Interviewer: The target is a bacterial protein with an ArsR-type helix-turn-helix domain. Its sequence is: MSDKLLESQAAVFKALGHPSRLLMVKALAGGERCVCELRTLVGADMSTVSKHLTVLKNAGVVEADRRGNNIYYRLVLTCLSGVFTCLDADSRCPGVQRPGKCSCS

The binder is a nanobody that starts as: QVQLQESGGGLVQAGGSLRLSCAVSGITISNYWLYWYRQAPGKQRELVAIILSDGRTNYADSAKGRFTISRDNTKNTVYLQMDNLKPEDTAVYYCNATYYDLNYWGQGTQVTVSS

Here is the predicted structure of the unmutated complex.
């Protein structure tokens, strides 16, 4: 049981381990978007974007909703916004490993 | 209170140019991703251009080579330069700013391209 949970959690982090996938997940934090819009965001061809979205979907990070000729994606794992907030706070103070102060530059 | 105010729309003949501006107040745009969307009557809103906080830009296929998005963080403003305009570019153009789950929209400016 715990091995399956760890595998599932590891799959989420593997799915996030690509800049294009992170870009799309960050965009989806602000609301659902059609696949054409996500393609424009990433700047890659549709087959590449579709493969990335399949990786995210299989890991349970996003879900697809077909609406006629369009496919919309939405962020399901909404707790990730807190992870990105944390990661972005560290990057604003390069070299800082402590909360609250940018003193190591 | 956050406000996004578009300007620079109007009537232009095919082959002409327009520059749209979106003045932002209530937030500082430097960390925001900035977008231009458009919506023609009876059609869904579509993304035209995006400029990320690090300055990277990407364009919808319909805009590539004709439109240029830019940002001026010191003026808290985002721009869309539209060249070689075509009648199919006729739409209401909206600016949009996002930061994680924060998502702000302007009211739109009309662009009309006559043949």
């Amino acid at each position: 049981m715990s091995d399956k949970l760890l595998e599932s959690q590891a799959a989420v982090f593997k799915a996030l381990g690509h800049p294009s996938r992170l870009l799309m997940v960050k965009a989806l934090a602000g609301g659902e978007r059609c696949v054409c819009e996500l393609r424009t965001l990433v700047g890659a061809d549709m087959s590449t974007v579709s493969k990335h979205l399949t990786v995210l979907k299989n890991a349970g990070v996003v879900e697809a909703d077909r609406r006629g000729n369009n496919i919309y994606y939405r962020l399901v794992l909404t707790c990730l916004s807190g992870v990105f907030t944390c990661l972005d706070a560290d990057s604003r103070c390069p070299g800082v490993q402590r909360p609250g102060k940018c003193s190591c530059s | 209170q956050v406000q996004l105010q578009e300007s620079g729309g109007g009537l232009v003949q095919a082959g002409g140019s327009l520059r749209l501006s979106c003045a932002v107040s209530g937030i500082t745009i430097s960390n925001y991703w900035l977008y231009w969307y458009r919506q023609a009557p009876g059609k869904q809103r579509e993304l035209v251009a995006i400029i990320l906080s690090d300055g990277r830009t990407n364009y919808a296929d319909s805009a590539k080579g004709r439109f240029t998005i830019s940002r001026d963080n010191t003026k808290n403003t985002v721009y869309l330069q539209m060249d070689n305009l075509k009648p199919e570019d006729t739409a209401v153009y909206y600016c949009n700013a996002t930061y994680y789950d924060l998502n702000y929209w302007g009211q739109g400016t009309q662009v009309t391209v006559s043949s």

Where does it sit?

Designer: On a mostly helical surface, where nonpolar target residues such as L23, L41 and F84 lie among charged ones such as R33, E37 and D88. The nanobody uses both its CDR loops and its framework, and numbering runs sequentially along each chain. All structures and outcomes here are computed predictions, plausible but untested by experiment.

Interviewer: Binder W33 in CDR1 rests against target L23, K26, A27 and L41, and binder Y35 against target R33. What does W33E/Y35D do?

Designer: The mutant ranks far worse, and no reliable placement on the target emerges. Replacing aromatic rings with acids probably strips away packing surface, though the two mutations' effects can't be separated here.

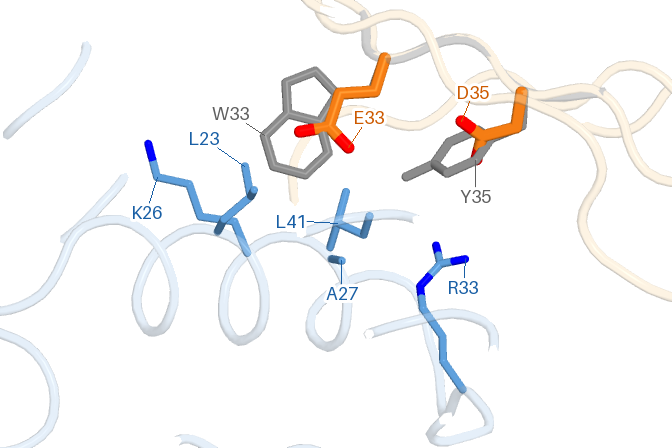
W33E/Y35D laid onto the earlier pose near target L23, K26, A27, R33 and L41, with old side chains gray, new ones orange and target residues blue. Each close-up shows one of several predicted models, with close polar atoms joined by dashes; only those that persist from model to model count as bonds in the text.

Interviewer: Binder N31 in CDR1 grazes target R92, and Y59 in CDR2 grazes target T40. What about N31Y/Y59M?

Designer: It ranks about the same. Y31 lies against target V96 and M59 stays marginal, while binder Y100 trades packing on target T85 for K26. The starting design remains the parent sequence.

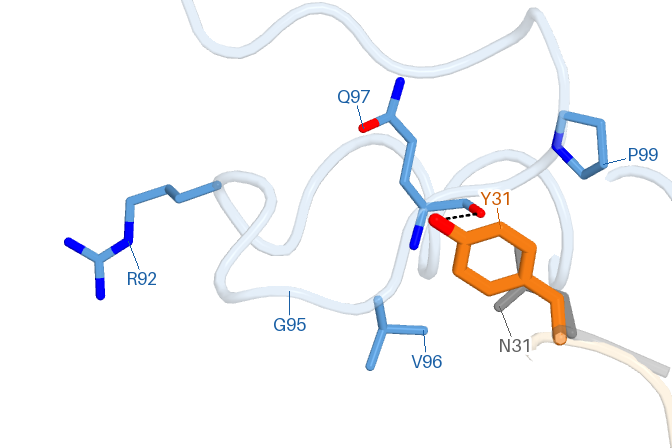
N31Y near target R92, V96 and Q97.

Interviewer: And N31T alone, at that light contact with target R92?

Designer: The ranking hardly moves. Threonine brushes R92 much as asparagine does, and binder Y100 makes the same trade.

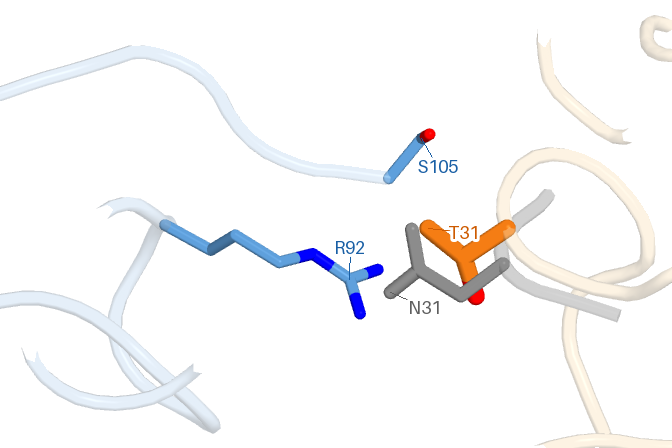
N31T with target R92 and S105.

Interviewer: In CDR3, Y100 packs against target F84, T85 and D88, hydrogen bonding to D88 and the F84 backbone. How does Y100H fare?

Designer: It ranks better and becomes the parent sequence. Histidine keeps the F84 and T85 packing and the D88 bond, but loses the bond to F84. The smaller polar ring may fit more comfortably beside the acid, though the contacts alone don't explain the gain.

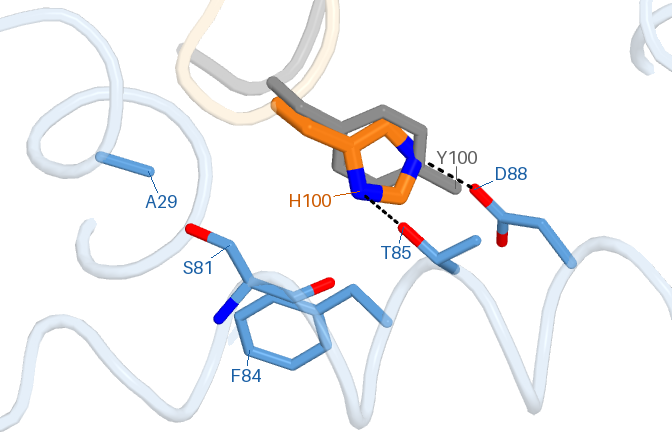
Y100H among target F84, T85 and D88.

Interviewer: Y35N replaces the ring lying against target R33. What happens?

Designer: That ranks worse. Asparagine makes no lasting contact with the target, probably because it lacks the reach and broad face that tyrosine offers an arginine.

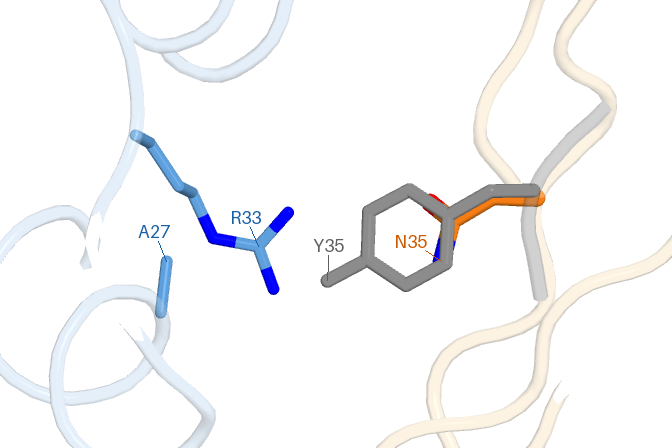
Y35N near target A27 and R33.

Interviewer: I50 in CDR2 currently touches target T40 and L41, and binder Y59 skims T40. What comes of I50V/Y59Q?

Designer: It ranks level with the parent sequence, which stays. Valine still reaches L41, Q59 skims T40, and binder L52 now meets target L23, perhaps offsetting the smaller side chain.

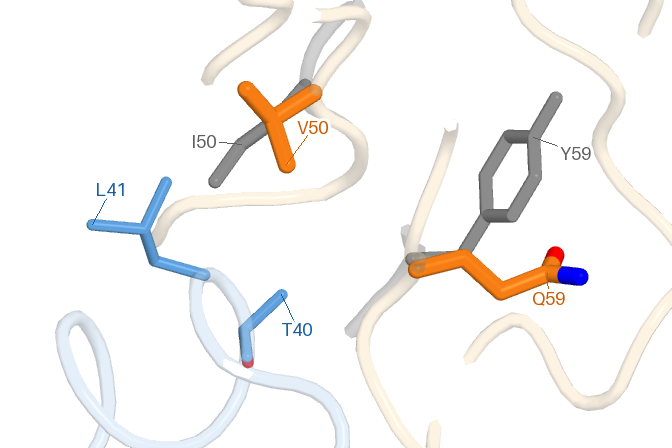
I50V/Y59Q beside target T40 and L41.

Interviewer: Binder N31 has no stable target contact in this parent sequence. What about N31A?

Designer: No real change in rank. Alanine finds no partner either, so the amide seems dispensable.

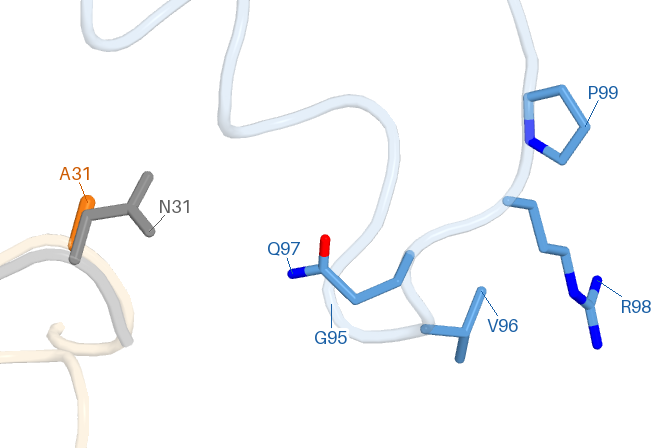
N31A with target residues G95 through P99.

Interviewer: Y35I swaps the ring against target R33 for a branched hydrocarbon. How does it do?

Designer: The mutant ranks worse. Isoleucine holds no steady contact, and binder N103 loses its hydrogen bond to the target G30 backbone. Being hydrophobic is apparently not enough here.

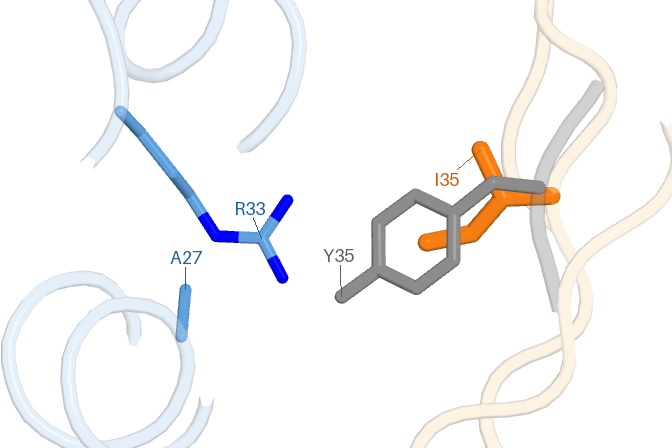
Y35I near target A27 and R33.

Interviewer: And Y35D alone, putting an acid where the ring meets target R33?

Designer: It ranks far worse. Aspartate only grazes R33, and binder Y37 loses its hydrogen bond to target E37. An opposite charge seems no substitute for the ring's packing, and it may be unwelcome near E37.

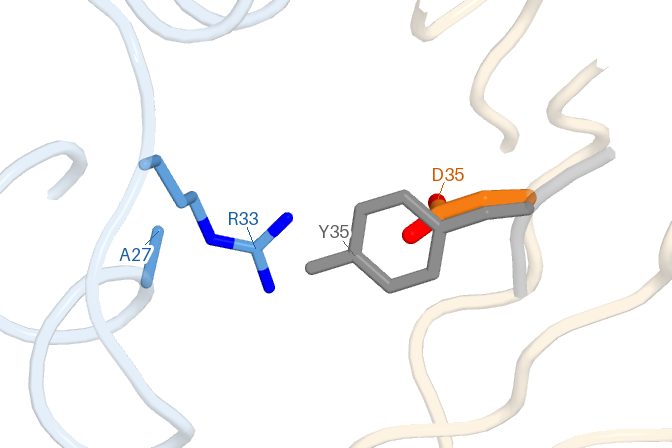
Y35D near target A27 and R33.

Interviewer: D54 in CDR2 has no regular partner on the target. What does D54S do?

Designer: It leaves the ranking about where it is. Serine has no partner either, which suggests this charge matters little.

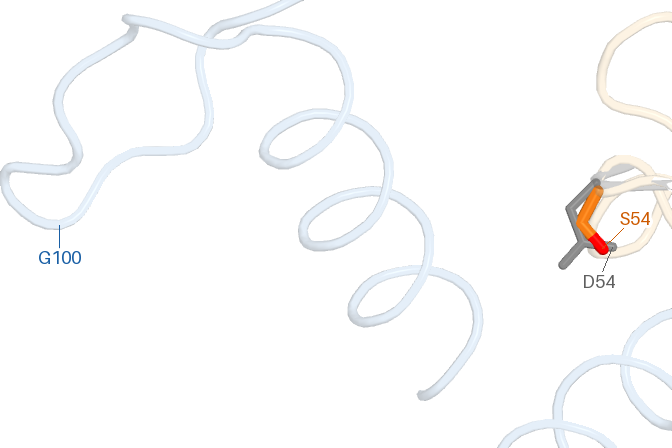
D54S with target G100.

Interviewer: N58 in CDR2 hydrogen bonds to the backbone of target L41. How about N58D?

Designer: That mutant ranks far worse, with no dependable pose to inspect. Asparagine can donate a hydrogen bond to a backbone carbonyl, whereas aspartate has nearly the same shape but cannot, and would probably repel that oxygen.

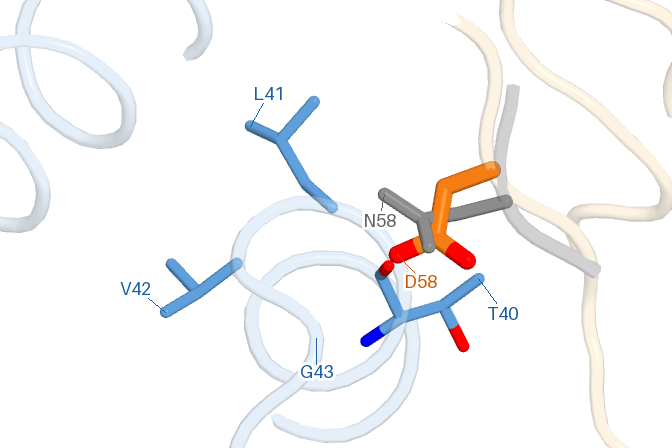
N58D near target T40, L41, V42 and G43.

Interviewer: T98 in CDR3 only just reaches target R33. What happens with T98I?

Designer: It ranks far worse. Isoleucine gets no better hold on R33, and the bond from binder Y37 to target E37 disappears. A bulkier, nonpolar branch may disturb this polar cluster.

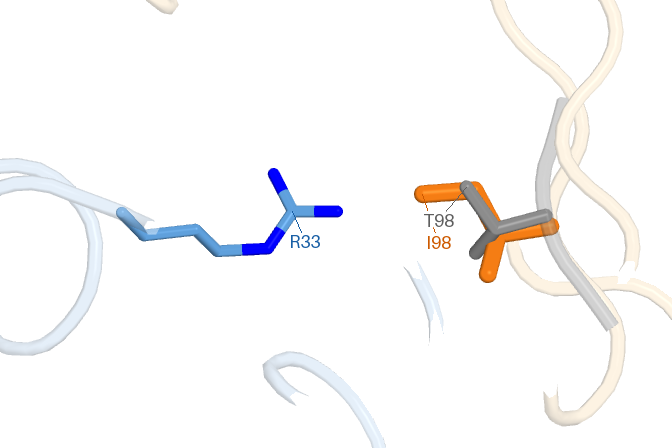
T98I beside target R33.

Interviewer: Binder R56 brushes target L23, and binder D101 brushes target A29, G30 and S81. What of R56E/D101T?

Designer: The rank is essentially unchanged. E56 makes no stable contact and T101 keeps the same faint ones, so neither original charge appears important.

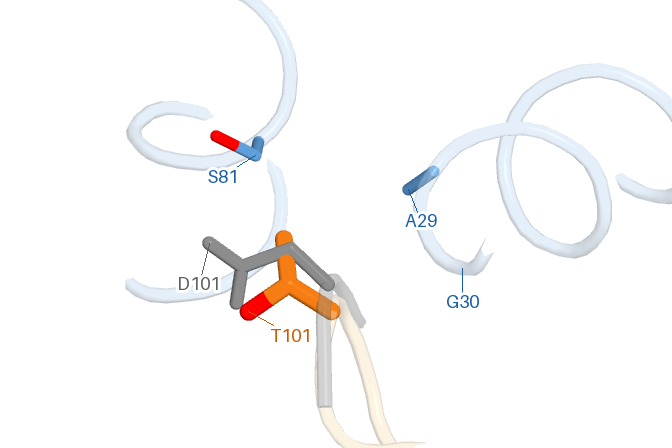
D101T near target A29, G30 and S81.

Interviewer: How does T98Q fare, at that glancing contact with target R33?

Designer: It ranks better, and joins Y100H in the parent sequence. Glutamine hydrogen bonds to target R33 and the backbones of K26 and A27, and packs against A27 and G30. Its longer arm and polar tip probably reach partners that neither threonine nor isoleucine can use.

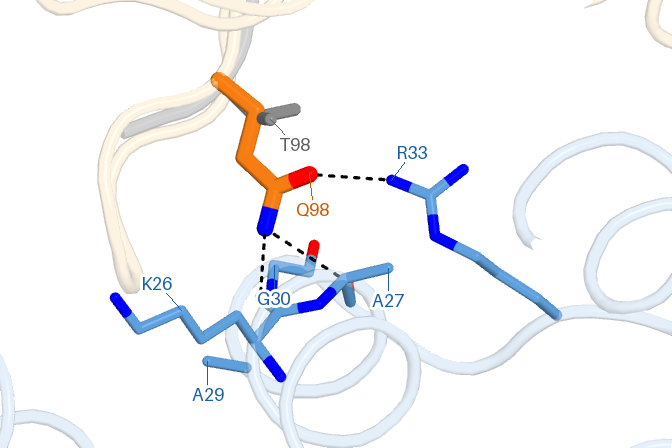
T98Q among target K26, A27, G30 and R33.

Interviewer: Binder D101 now leans on target S81. What does D101E do?

Designer: The two rank about equally. Glutamate only skims target A29, G30 and S81, so that packing seems to count for little.

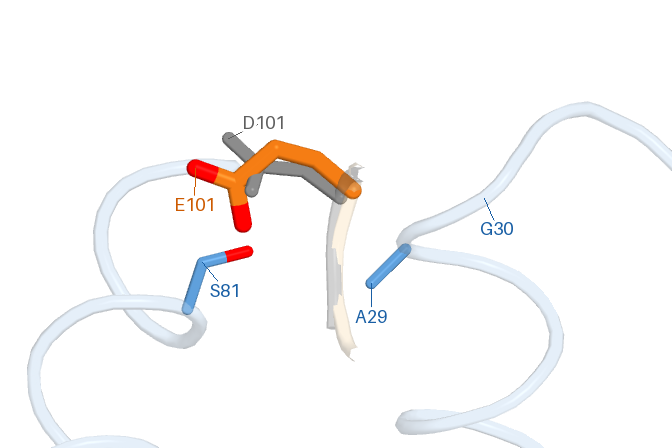
D101E near target A29, G30 and S81.

Interviewer: In CDR2, S53 has no lasting target contact, while N58 bonds to the target L41 backbone. What about S53D/N58R?

Designer: This mutant ranks better, and both mutations enter the parent sequence. R58 keeps the backbone bond and adds packing against target T40 and L41, while binder W33 regains contact with L41. D53 has no steady partner. Arginine, a hydrogen bond donor like asparagine and unlike aspartate, offers a plausible explanation, but neither mutation appears alone, so the credit stays with the pair.

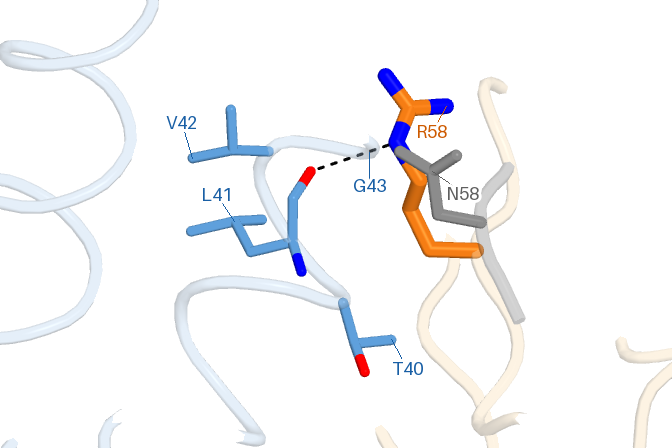
N58R near target T40, L41, V42 and G43.

Interviewer: Binder Y59 still grazes target T40. How does Y59F do?

Designer: It ranks much the same. Phenylalanine touches T40 just as lightly, suggesting the hydroxyl is unneeded.

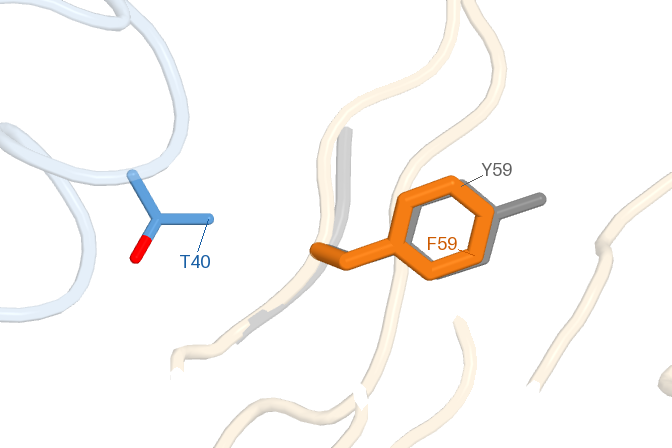
Y59F beside target T40.

Interviewer: And Y59A, removing the ring next to target T40?

Designer: Again the ranking holds steady. Even alanine grazes T40, so that contact probably depends little on the side chain.

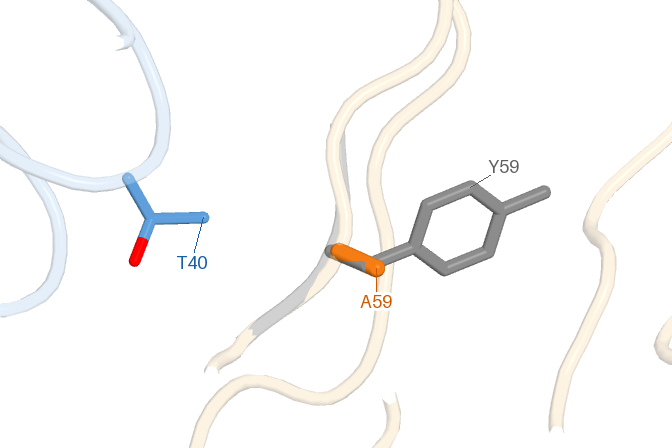
Y59A beside target T40.

Interviewer: Binder N31 now hydrogen bonds to target R92. What does N31L do?

Designer: It ranks about level, so the parent sequence stays. Leucine lies against R92 instead, and this spot seems to accept either kind of contact.

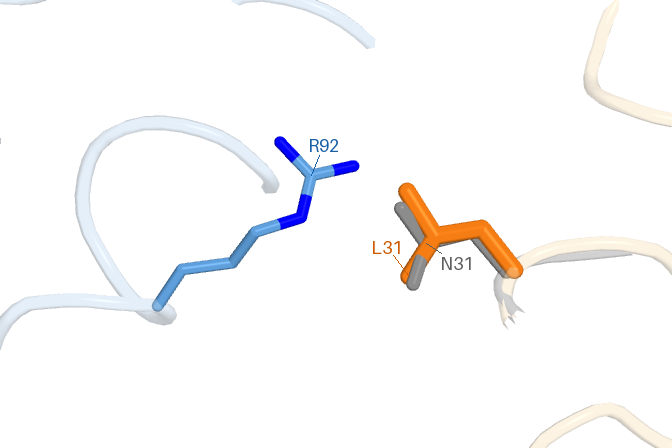
N31L beside target R92.

Interviewer: Which design comes out on top?

Designer: The one carrying S53D/N58R/T98Q/Y100H, which ranks far better than the start and has a confidently predicted interface. Its sequence is: QVQLQESGGGLVQAGGSLRLSCAVSGITISNYWLYWYRQAPGKQRELVAIILDDGRTRYADSAKGRFTISRDNTKNTVYLQMDNLKPEDTAVYYCNAQYHDLNYWGQGTQVTVSS

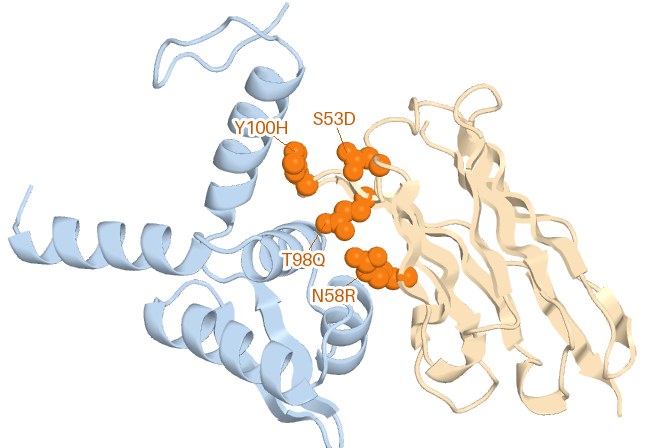
The final complex, with the target pale blue, the binder pale orange and side chains that differ from the start as orange spheres.

Interviewer: So what does this target want from a binder?

Designer: The predictions favor side chains that both pack and hydrogen bond. On the binder, that means glutamine at 98 reaching target K26, A27 and R33, and histidine at 100 beside target F84, T85 and D88. Position 58 suits a donor for the target L41 backbone, with arginine ranking best when paired with binder D53.

They also favor keeping binder Y35 against target R33. Binder W33 and I50 cover the nonpolar patch around target L41, though W33 is never changed alone. In the framework, Y37 bonds to target R33 and E37, Q44 bonds to target Y72, L47 lies on target E37 and T40, and D61 forms a salt bridge with target R39, but no mutant probes these.

Binder positions 31, 54, 56, 59 and 101 tolerate the substitutions tried, without gain. The changes to avoid, by these predictions, are losing the ring at 35, placing aspartate at 35 or 58, and putting a nonpolar branch such as isoleucine at 98.